Designing a nanobody against ribosomal protein bS6

The target was small ribosomal subunit protein bS6 from Chloroflexota: MDQIRKYELVMAITPMSNEDEINSVLEKIESYINKNGGELTERDNWGIKRLSYPIQKSNEGNYVRTLFSLQASAVKELEVMLNLTEEVLLHMVSKV

The starting nanobody, numbered sequentially along its chain: QVQLAESGGGLVQAGGSLRLSCAASGRTFSSLAMGWFRQAPGKERDFVAGILVDIGIAYYADSVKGRFTITRDNYKNTLYLQMDSLKPEDTAVYYCKGRGFNLVAGSLEHVWGQGTLVTVSS

The predicted pose of the binder on its target:
């Protein structure tokens, strides 16, 4: 099994989502991290920002930054989930 | 525009196997991820399995892990779901989903198929 490492997830969530829908996405991510032996350490709401190109007919995204620890293989599986979650316009995961 | 077409659904006895296929049509679609979802009568559409197209990493719902296998044929642009050890609770309409850039529309999109019914009898 891989070593646990620290990561940063930056997501742009569709501005069409209401607060409950946004919280549902964030809770799903935190639950996934916890179930896979990780830990969410910080979450920062960066607010509405302009996208570099339109995504799902939106020119803006509601940006959320999450710091967490997790095994690298579990991070890749999280990215599958994020790519198939309609509320998430884009995401980037980086090692810290 | 871009269309996903599922096939391979049908009636099967518990313990049996089926393989679902999902063909992507449309010359200008580029997929980032693909997956399978299912909807049982009276329930919401639930995630089953997904795969990242470029590196082939798959993720499975707990309820199907070890029994279902998602694969993709890059040449045919076709997604497969091999379903083994089927149970009556696997009965649902199965939907293919794609995430990719639609070159005609100039946007990143989610696209759904029409669904294929899988019925598992006891």

All structures and outcomes here were predicted by computation, and none was measured in an experiment.

Trial 1 made L32H+K97N+R99Y+L108V. In the nanobody's CDR3, Lys97 formed a salt bridge with target Glu86, Arg99 hydrogen-bonded to target Gln56 and the backbone of Asn83, Val88 and Leu89, and Leu108 lay against target Ile55. Leu32 in CDR1 only grazed target Asn83. Computed binding fell sharply, and no reliable pose emerged. Losing both long, basic side chains was a plausible cause.

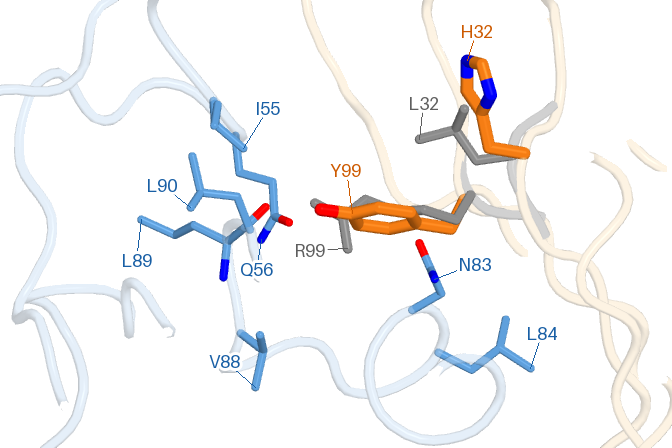
R99Y and L32H, laid onto the parent's pose near target Gln56, Asn83 and Leu89, with old side chains gray, new ones orange and target residues blue. Throughout, dashed lines are the polar contacts of just the one model drawn; a bond that most other predictions lack is treated as absent in the text.

Trial 2 tried M34F+Y59R+K97Y+H110S on the starting design. Tyr59 in CDR2 rested on the target's helical residues Tyr32, Glu77, Val80 and Met81, and His110 in CDR3 touched target Gln56, Leu84 and Glu86. Lys97 held its salt bridge, while Met34 skimmed target Leu84. The predicted effect was negative. The variant could not be placed with confidence, but three well-connected side chains had gone at once.

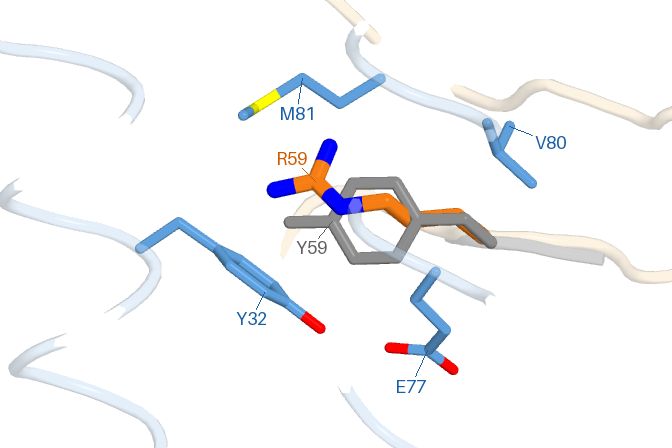
Y59R beside target Tyr32, Glu77, Val80 and Met81.

In trial 3, L52K+I55W+I57W+H110K replaced His110 and three CDR2 residues: Leu52 sat on target Val80, Ile57 leaned on target Lys76, and the nanobody's Ile55 brushed that same lysine. The swaps were predicted to weaken binding greatly. With no dependable pose, a charge beside Val80 and crowding by two tryptophans were only possible explanations.

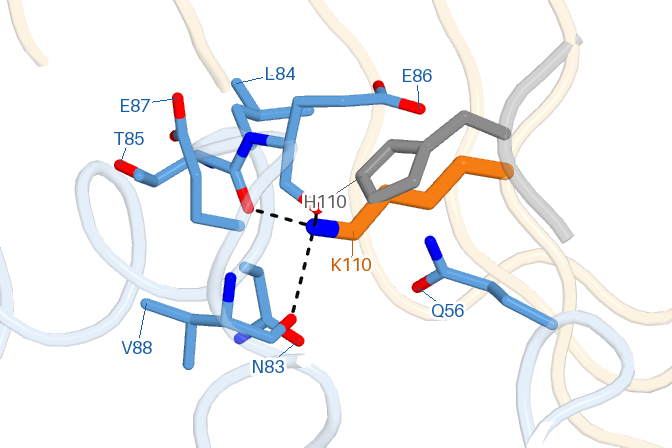
H110K among target Gln56, Leu84, Thr85 and Glu86.

Trial 4 made I57V+N102D. Ile57 had contacted target Lys76, whereas Asn102 in CDR3 had no consistent partner. Computed binding went up by a large margin, and this variant became the parent. Val57 kept Lys76 and also met target Glu77, so the shorter branch may have fitted the helix more snugly. Asp102 made no lasting contact, but neither swap was tried alone, and the contacts hardly explained so large a gain.

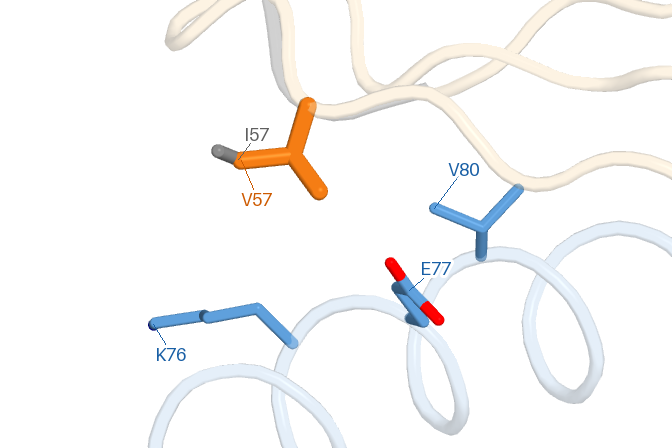
I57V next to target Lys76, Glu77 and Val80.

Trial 5 put L52F+D102N+S107R+E109S on that parent. Leu52 rested on target Val80 and Asp102 had no regular contact. In CDR3, Ser107 skimmed the target loop from Pro54 to Gln56, and Glu109 just reached Gln56. Computed binding dropped steeply, leaving no trustworthy pose. Phenylalanine may have been too bulky against the helix, and the cost of undoing Asp102 could not be separated out.

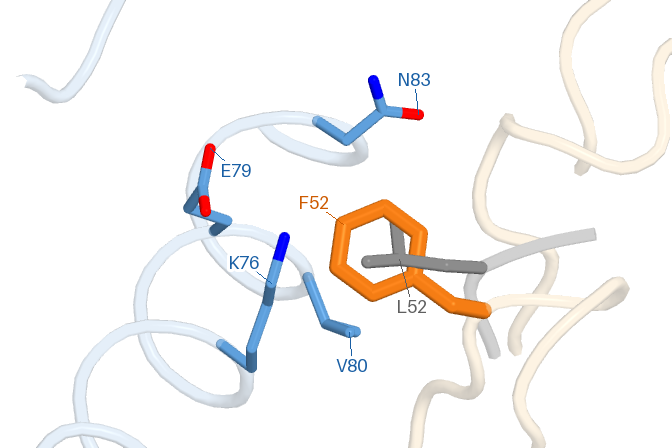
L52F near target Lys76, Glu79, Val80 and Asn83.

Trial 6 combined A33G+I51L+L52F+I55L. Ala33 in CDR1 nestled against target Asn83 and Leu84. Leu52 met target Val80, which Ile51 only grazed, and the nanobody's Ile55 now lay on target Lys76. The predicted effect was strongly negative. The binding mode was uncertain, though removing the alanine methyl while reshaping three CDR2 side chains could have spoiled a close hydrophobic fit.

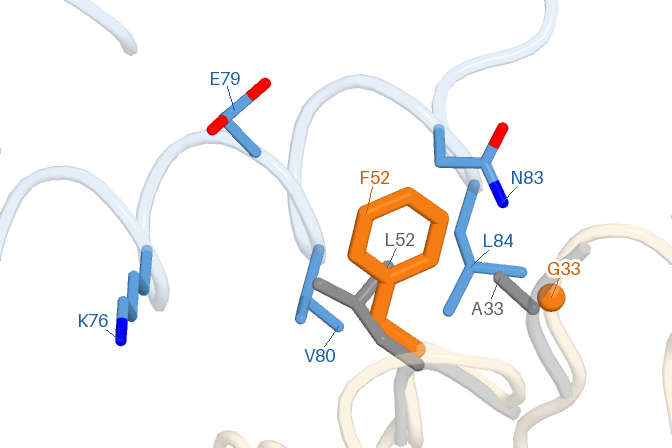
L52F and A33G with target Val80, Asn83 and Leu84.

Trial 7 was L32E+L52F+R99G+L108M. Arg99 bonded to target Gln56 and the backbone of Asn83 and Leu89, Leu52 covered target Val80, and Leu32 and Leu108 made only glancing contacts. Binding was predicted to weaken severely, again without a convincing pose. Glycine could replace none of the arginine's side-chain bonds. Every variant carrying Phe52 had also fared badly, although always in company with other swaps.

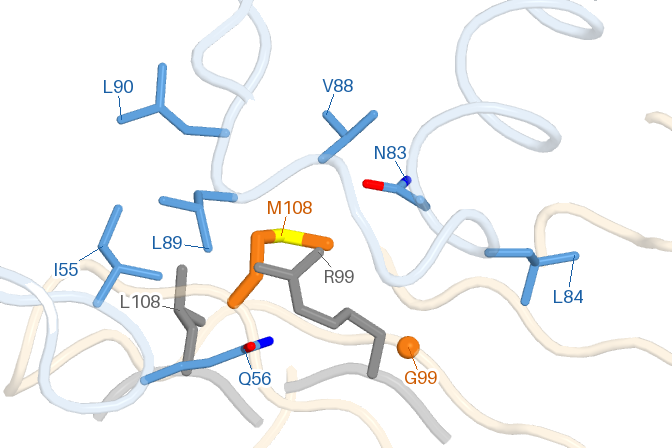
R99G and L108M near target Ile55, Gln56, Asn83 and Leu89.

Trial 8 paired A58H+K97T. Ala58 in CDR2 lay at the edge of target Glu77, while Lys97 engaged both target Glu86 and the backbone of Leu84. Computed binding went far down. His58 stayed peripheral, but Thr97 scarcely reached Leu84 and left Glu86 altogether. His110 also lost its hydrogen bond to target Gln56. Extra packing by the nanobody's Leu52, Val57 and Arg99 did not compensate, suggesting that the lysine's charge and reach mattered.

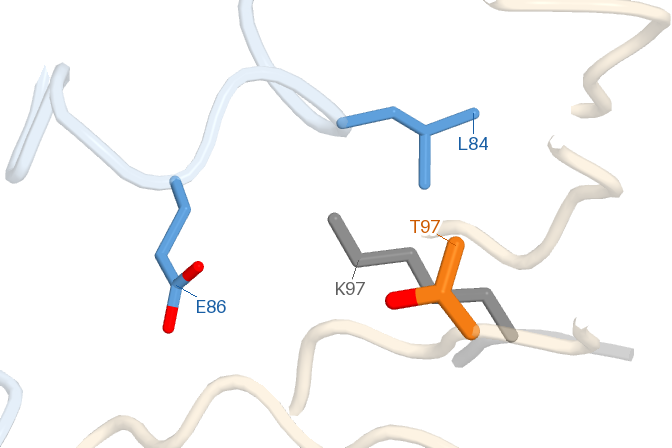
K97T opposite target Leu84 and Glu86.

Trial 9 paired Y59H+S107M. Tyr59 occupied the patch formed by target Tyr32, Glu77, Val80 and Met81, and Ser107 lightly touched the target's Pro54 to Gln56 loop. The swaps were predicted to strengthen binding and were carried forward. His59 kept the same neighbors and added a hydrogen bond to Glu77. Met107 stretched across target Pro54, Gln56 and Lys57, and His110 gained packing against Gln56. The ring's new polar bond, the methionine's flexible nonpolar surface, or both could have helped.

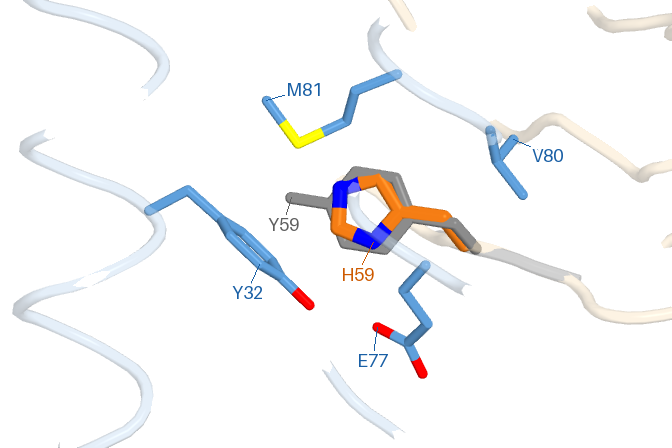
Y59H beside target Tyr32, Glu77, Val80 and Met81.

Trial 10 applied L52H+K97N to the new parent, in which Leu52 touched target Glu79 and Val80 and Lys97 still paired with target Glu86. The predicted effect was large and negative. No pose was reliable, but a polar ring at a hydrophobic contact and a short, neutral amide in place of the salt bridge were both reasonable suspects.

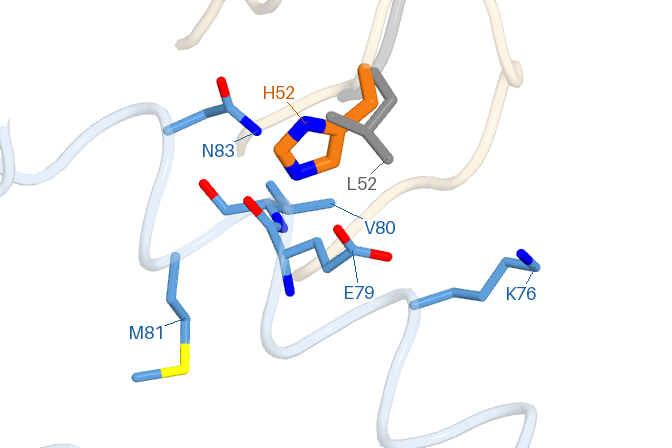
L52H, laid onto the parent's pose, near target Glu79, Val80 and Asn83.

Trial 11 made I51V+E109R. Ile51 hardly touched target Val80, whereas Glu109 by now formed a salt bridge with target Lys57. Computed binding went down. Val51 remained marginal, and Arg109 merely brushed target Gln56. The nanobody's Ile55 slipped off target Lys76, and Arg99 traded its bond to Gln56 for one to the target's Asn83 backbone. Reversing the charge opposite Lys57 was the likeliest cost.

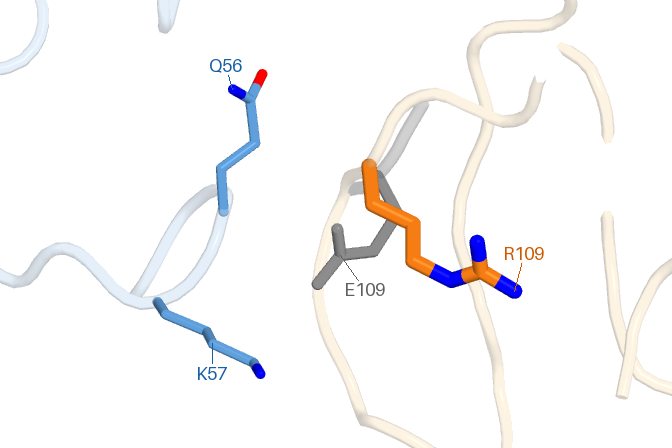
E109R with target Gln56 and Lys57.

Trial 12 tried G50E+M107I. Gly50 in CDR2 sat just within reach of target Val80 and Leu84, and Met107 lay along target Pro54, Gln56 and Lys57. Computed binding fell heavily, and the complex had no well-defined arrangement. Glutamate may have forced bulk and charge into a tight hydrophobic space, and branched isoleucine may not have followed the loop as methionine did.

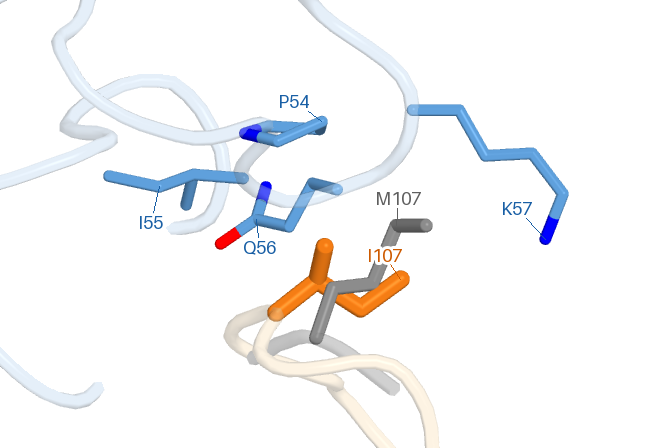
M107I, laid onto the parent's pose, along target Pro54, Ile55, Gln56 and Lys57.

In trial 13, H59Y+H110N replaced two histidines, the first hydrogen-bonded to target Glu77 and the second in contact with target Gln56, Leu84 and Glu86. The predicted effect was negative. Tyr59 kept the packing but lacked the bond. Asn110 still bonded to Gln56 but left Leu84, which the nanobody's Phe37 and Lys97 picked up. Lys97 lost packing against Glu86, as did Met107 against target Pro54 and Gln56. Each histidine seemed to combine packing and bonding in a way its replacement only partly matched.

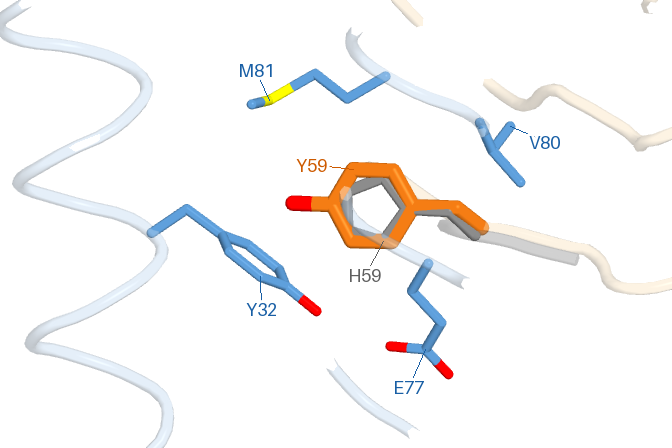
H59Y against target Tyr32, Glu77, Val80 and Met81.

Trial 14 was H59Y+L108Y. His59 had its bond to target Glu77, while Leu108 rested on target Ile55 and shared a main-chain hydrogen bond with target Gln56. The pair was predicted to weaken binding greatly. Tyr59 again lacked the Glu77 bond. Tyr108 kept the main-chain bond but moved onto target Tyr53, and Arg99 gained a bond to the target's Asn83 backbone. The deeper drop than in trial 13 hinted that leucine suited position 108 better than a large ring.

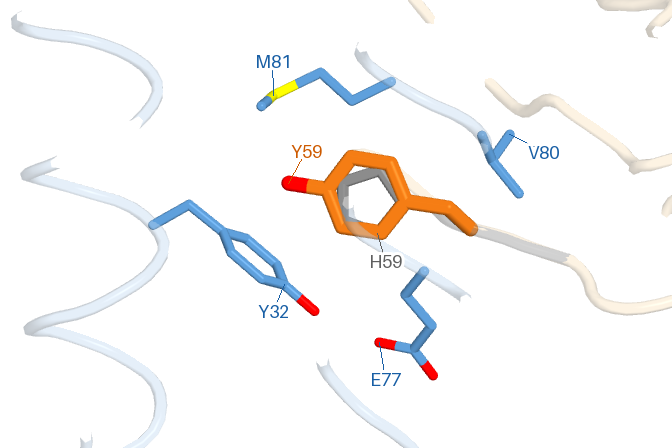
H59Y with target Tyr32, Glu77, Val80 and Met81 around it.

Trial 15 made A33V+I55P. Ala33 fitted against target Asn83 and Leu84, and the nanobody's Ile55 lay on target Lys76. Computed binding went down sharply. Val33 kept both neighbors, but Pro55 had no stable contact. In CDR3, Met107 left target Pro54, and Leu108 lost both its packing and its main-chain bond. The larger valine may have wedged the partners apart, or proline may have reshaped CDR2.

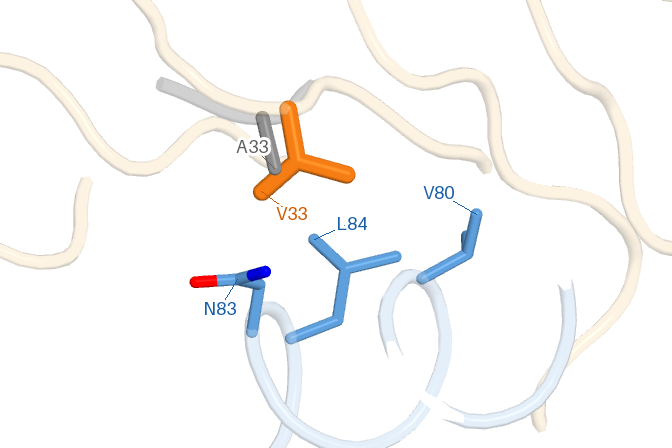
A33V near target Val80, Asn83 and Leu84.

Trial 16 tried I55Q+R99Q. The nanobody's Ile55 contacted target Lys76, while Arg99 lay against target Asn83 and bonded to Gln56 and the Leu89 backbone. The predicted effect was strongly negative. Gln55 only grazed Lys76, and Gln99 kept Asn83 but neither hydrogen bond. Met107 also came away from target Pro54 and Gln56. Glutamine was probably too short to link the two target segments that arginine had spanned.

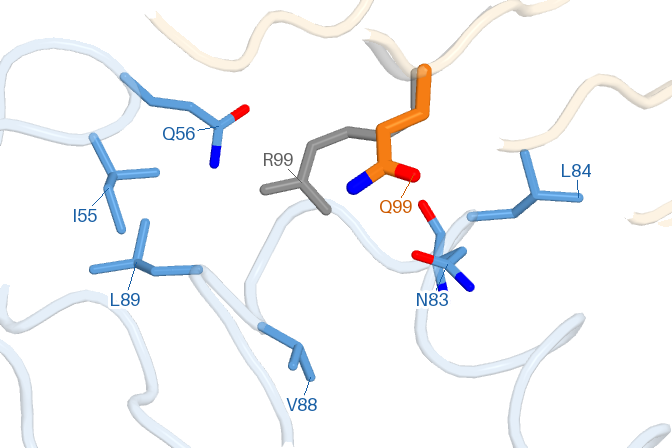
R99Q among target Gln56, Asn83, Val88 and Leu89.

Trial 17 combined S30N+L32I+A58T+L103Y. Ser30 in CDR1 and Leu103 in CDR3 had no persistent contacts, while Leu32 skimmed target Asn83 and Ala58 skimmed target Glu77. Computed binding went up, and the variant became the parent. Ile32 stayed marginal, Thr58 added a faint touch on target Val80, and Asn30 and Tyr103 found no steady partner. The nanobody's Ile55 even lost its packing on target Lys76. The contacts did not explain the gain.

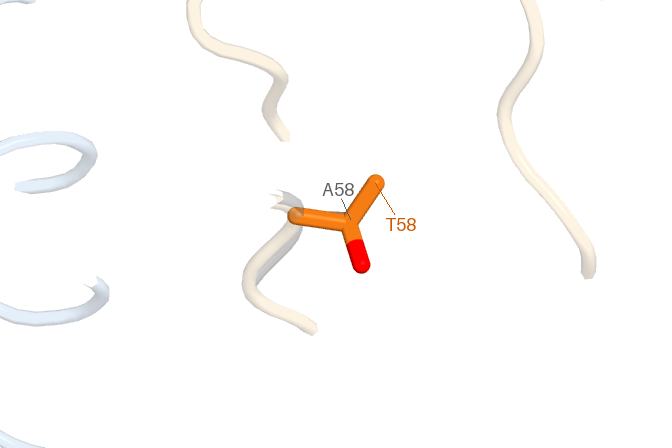
A58T, with no target residue close enough to be drawn.

Trial 18 applied M34F+G50A+L52I+V57T to that parent. Met34 and Gly50 bordered target Leu84, Leu52 rested on target Val80 and Asn83, and Val57 touched target Lys76, Glu77 and Val80. Binding was predicted to weaken greatly, and no credible pose remained. Added bulk at 34 and 50, altered branching at 52 or a hydroxyl at 57 could each have disturbed the fit to the helix.

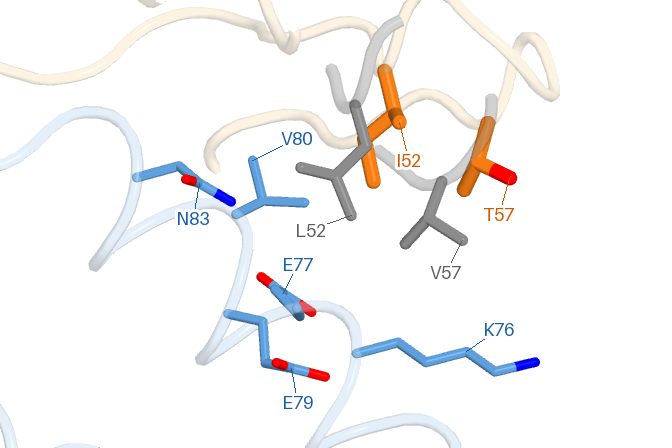
L52I and V57T beside target Lys76, Glu77, Val80 and Asn83.

The best design came from trial 17, carried S30N+L32I+I57V+A58T+Y59H+N102D+L103Y+S107M, and was predicted to bind far better than the start, with a confidently modelled interface: QVQLAESGGGLVQAGGSLRLSCAASGRTFNSIAMGWFRQAPGKERDFVAGILVDIGVTHYADSVKGRFTITRDNYKNTLYLQMDSLKPEDTAVYYCKGRGFDYVAGMLEHVWGQGTLVTVSS

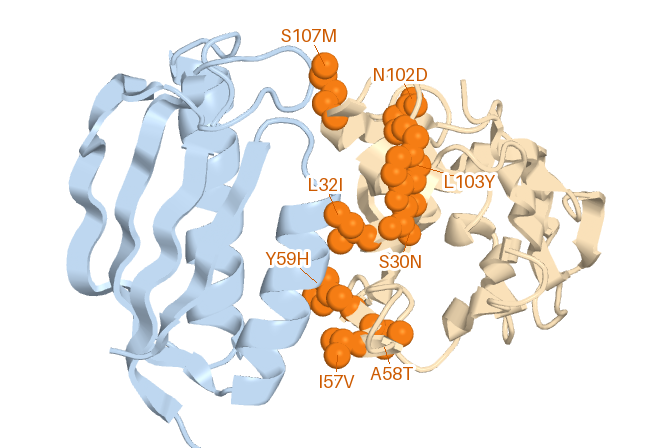
The whole final complex, with the target pale blue, the nanobody pale orange and the side chains that differ from the start as orange spheres.

Along the target helix from Lys76 to Leu84, the predictions favored modestly sized nanobody side chains: alanine at 33, leucine at 52, valine at 57, and at 59 a histidine that could both pack and bond to target Glu77. Toward the target's loops, they favored the reach and hydrogen bonding of Lys97 at Glu86, Arg99 between Gln56 and the Leu89 backbone, and His110 across Gln56, Leu84 and Glu86. The target's Pro54 to Lys57 stretch was best matched by flexible Met107, aliphatic Leu108 and acidic Glu109. In the framework, Trp112 bonded to target Glu86 and Asp62 formed a salt bridge with target Lys35, though neither was varied.

Because swaps always came in groups, these preferences remained inferences. The predictions argued against rings or charge at nanobody position 52, extra bulk at 33 or 50, a positive charge at 109, and giving up the long, basic side chains at 97 and 99.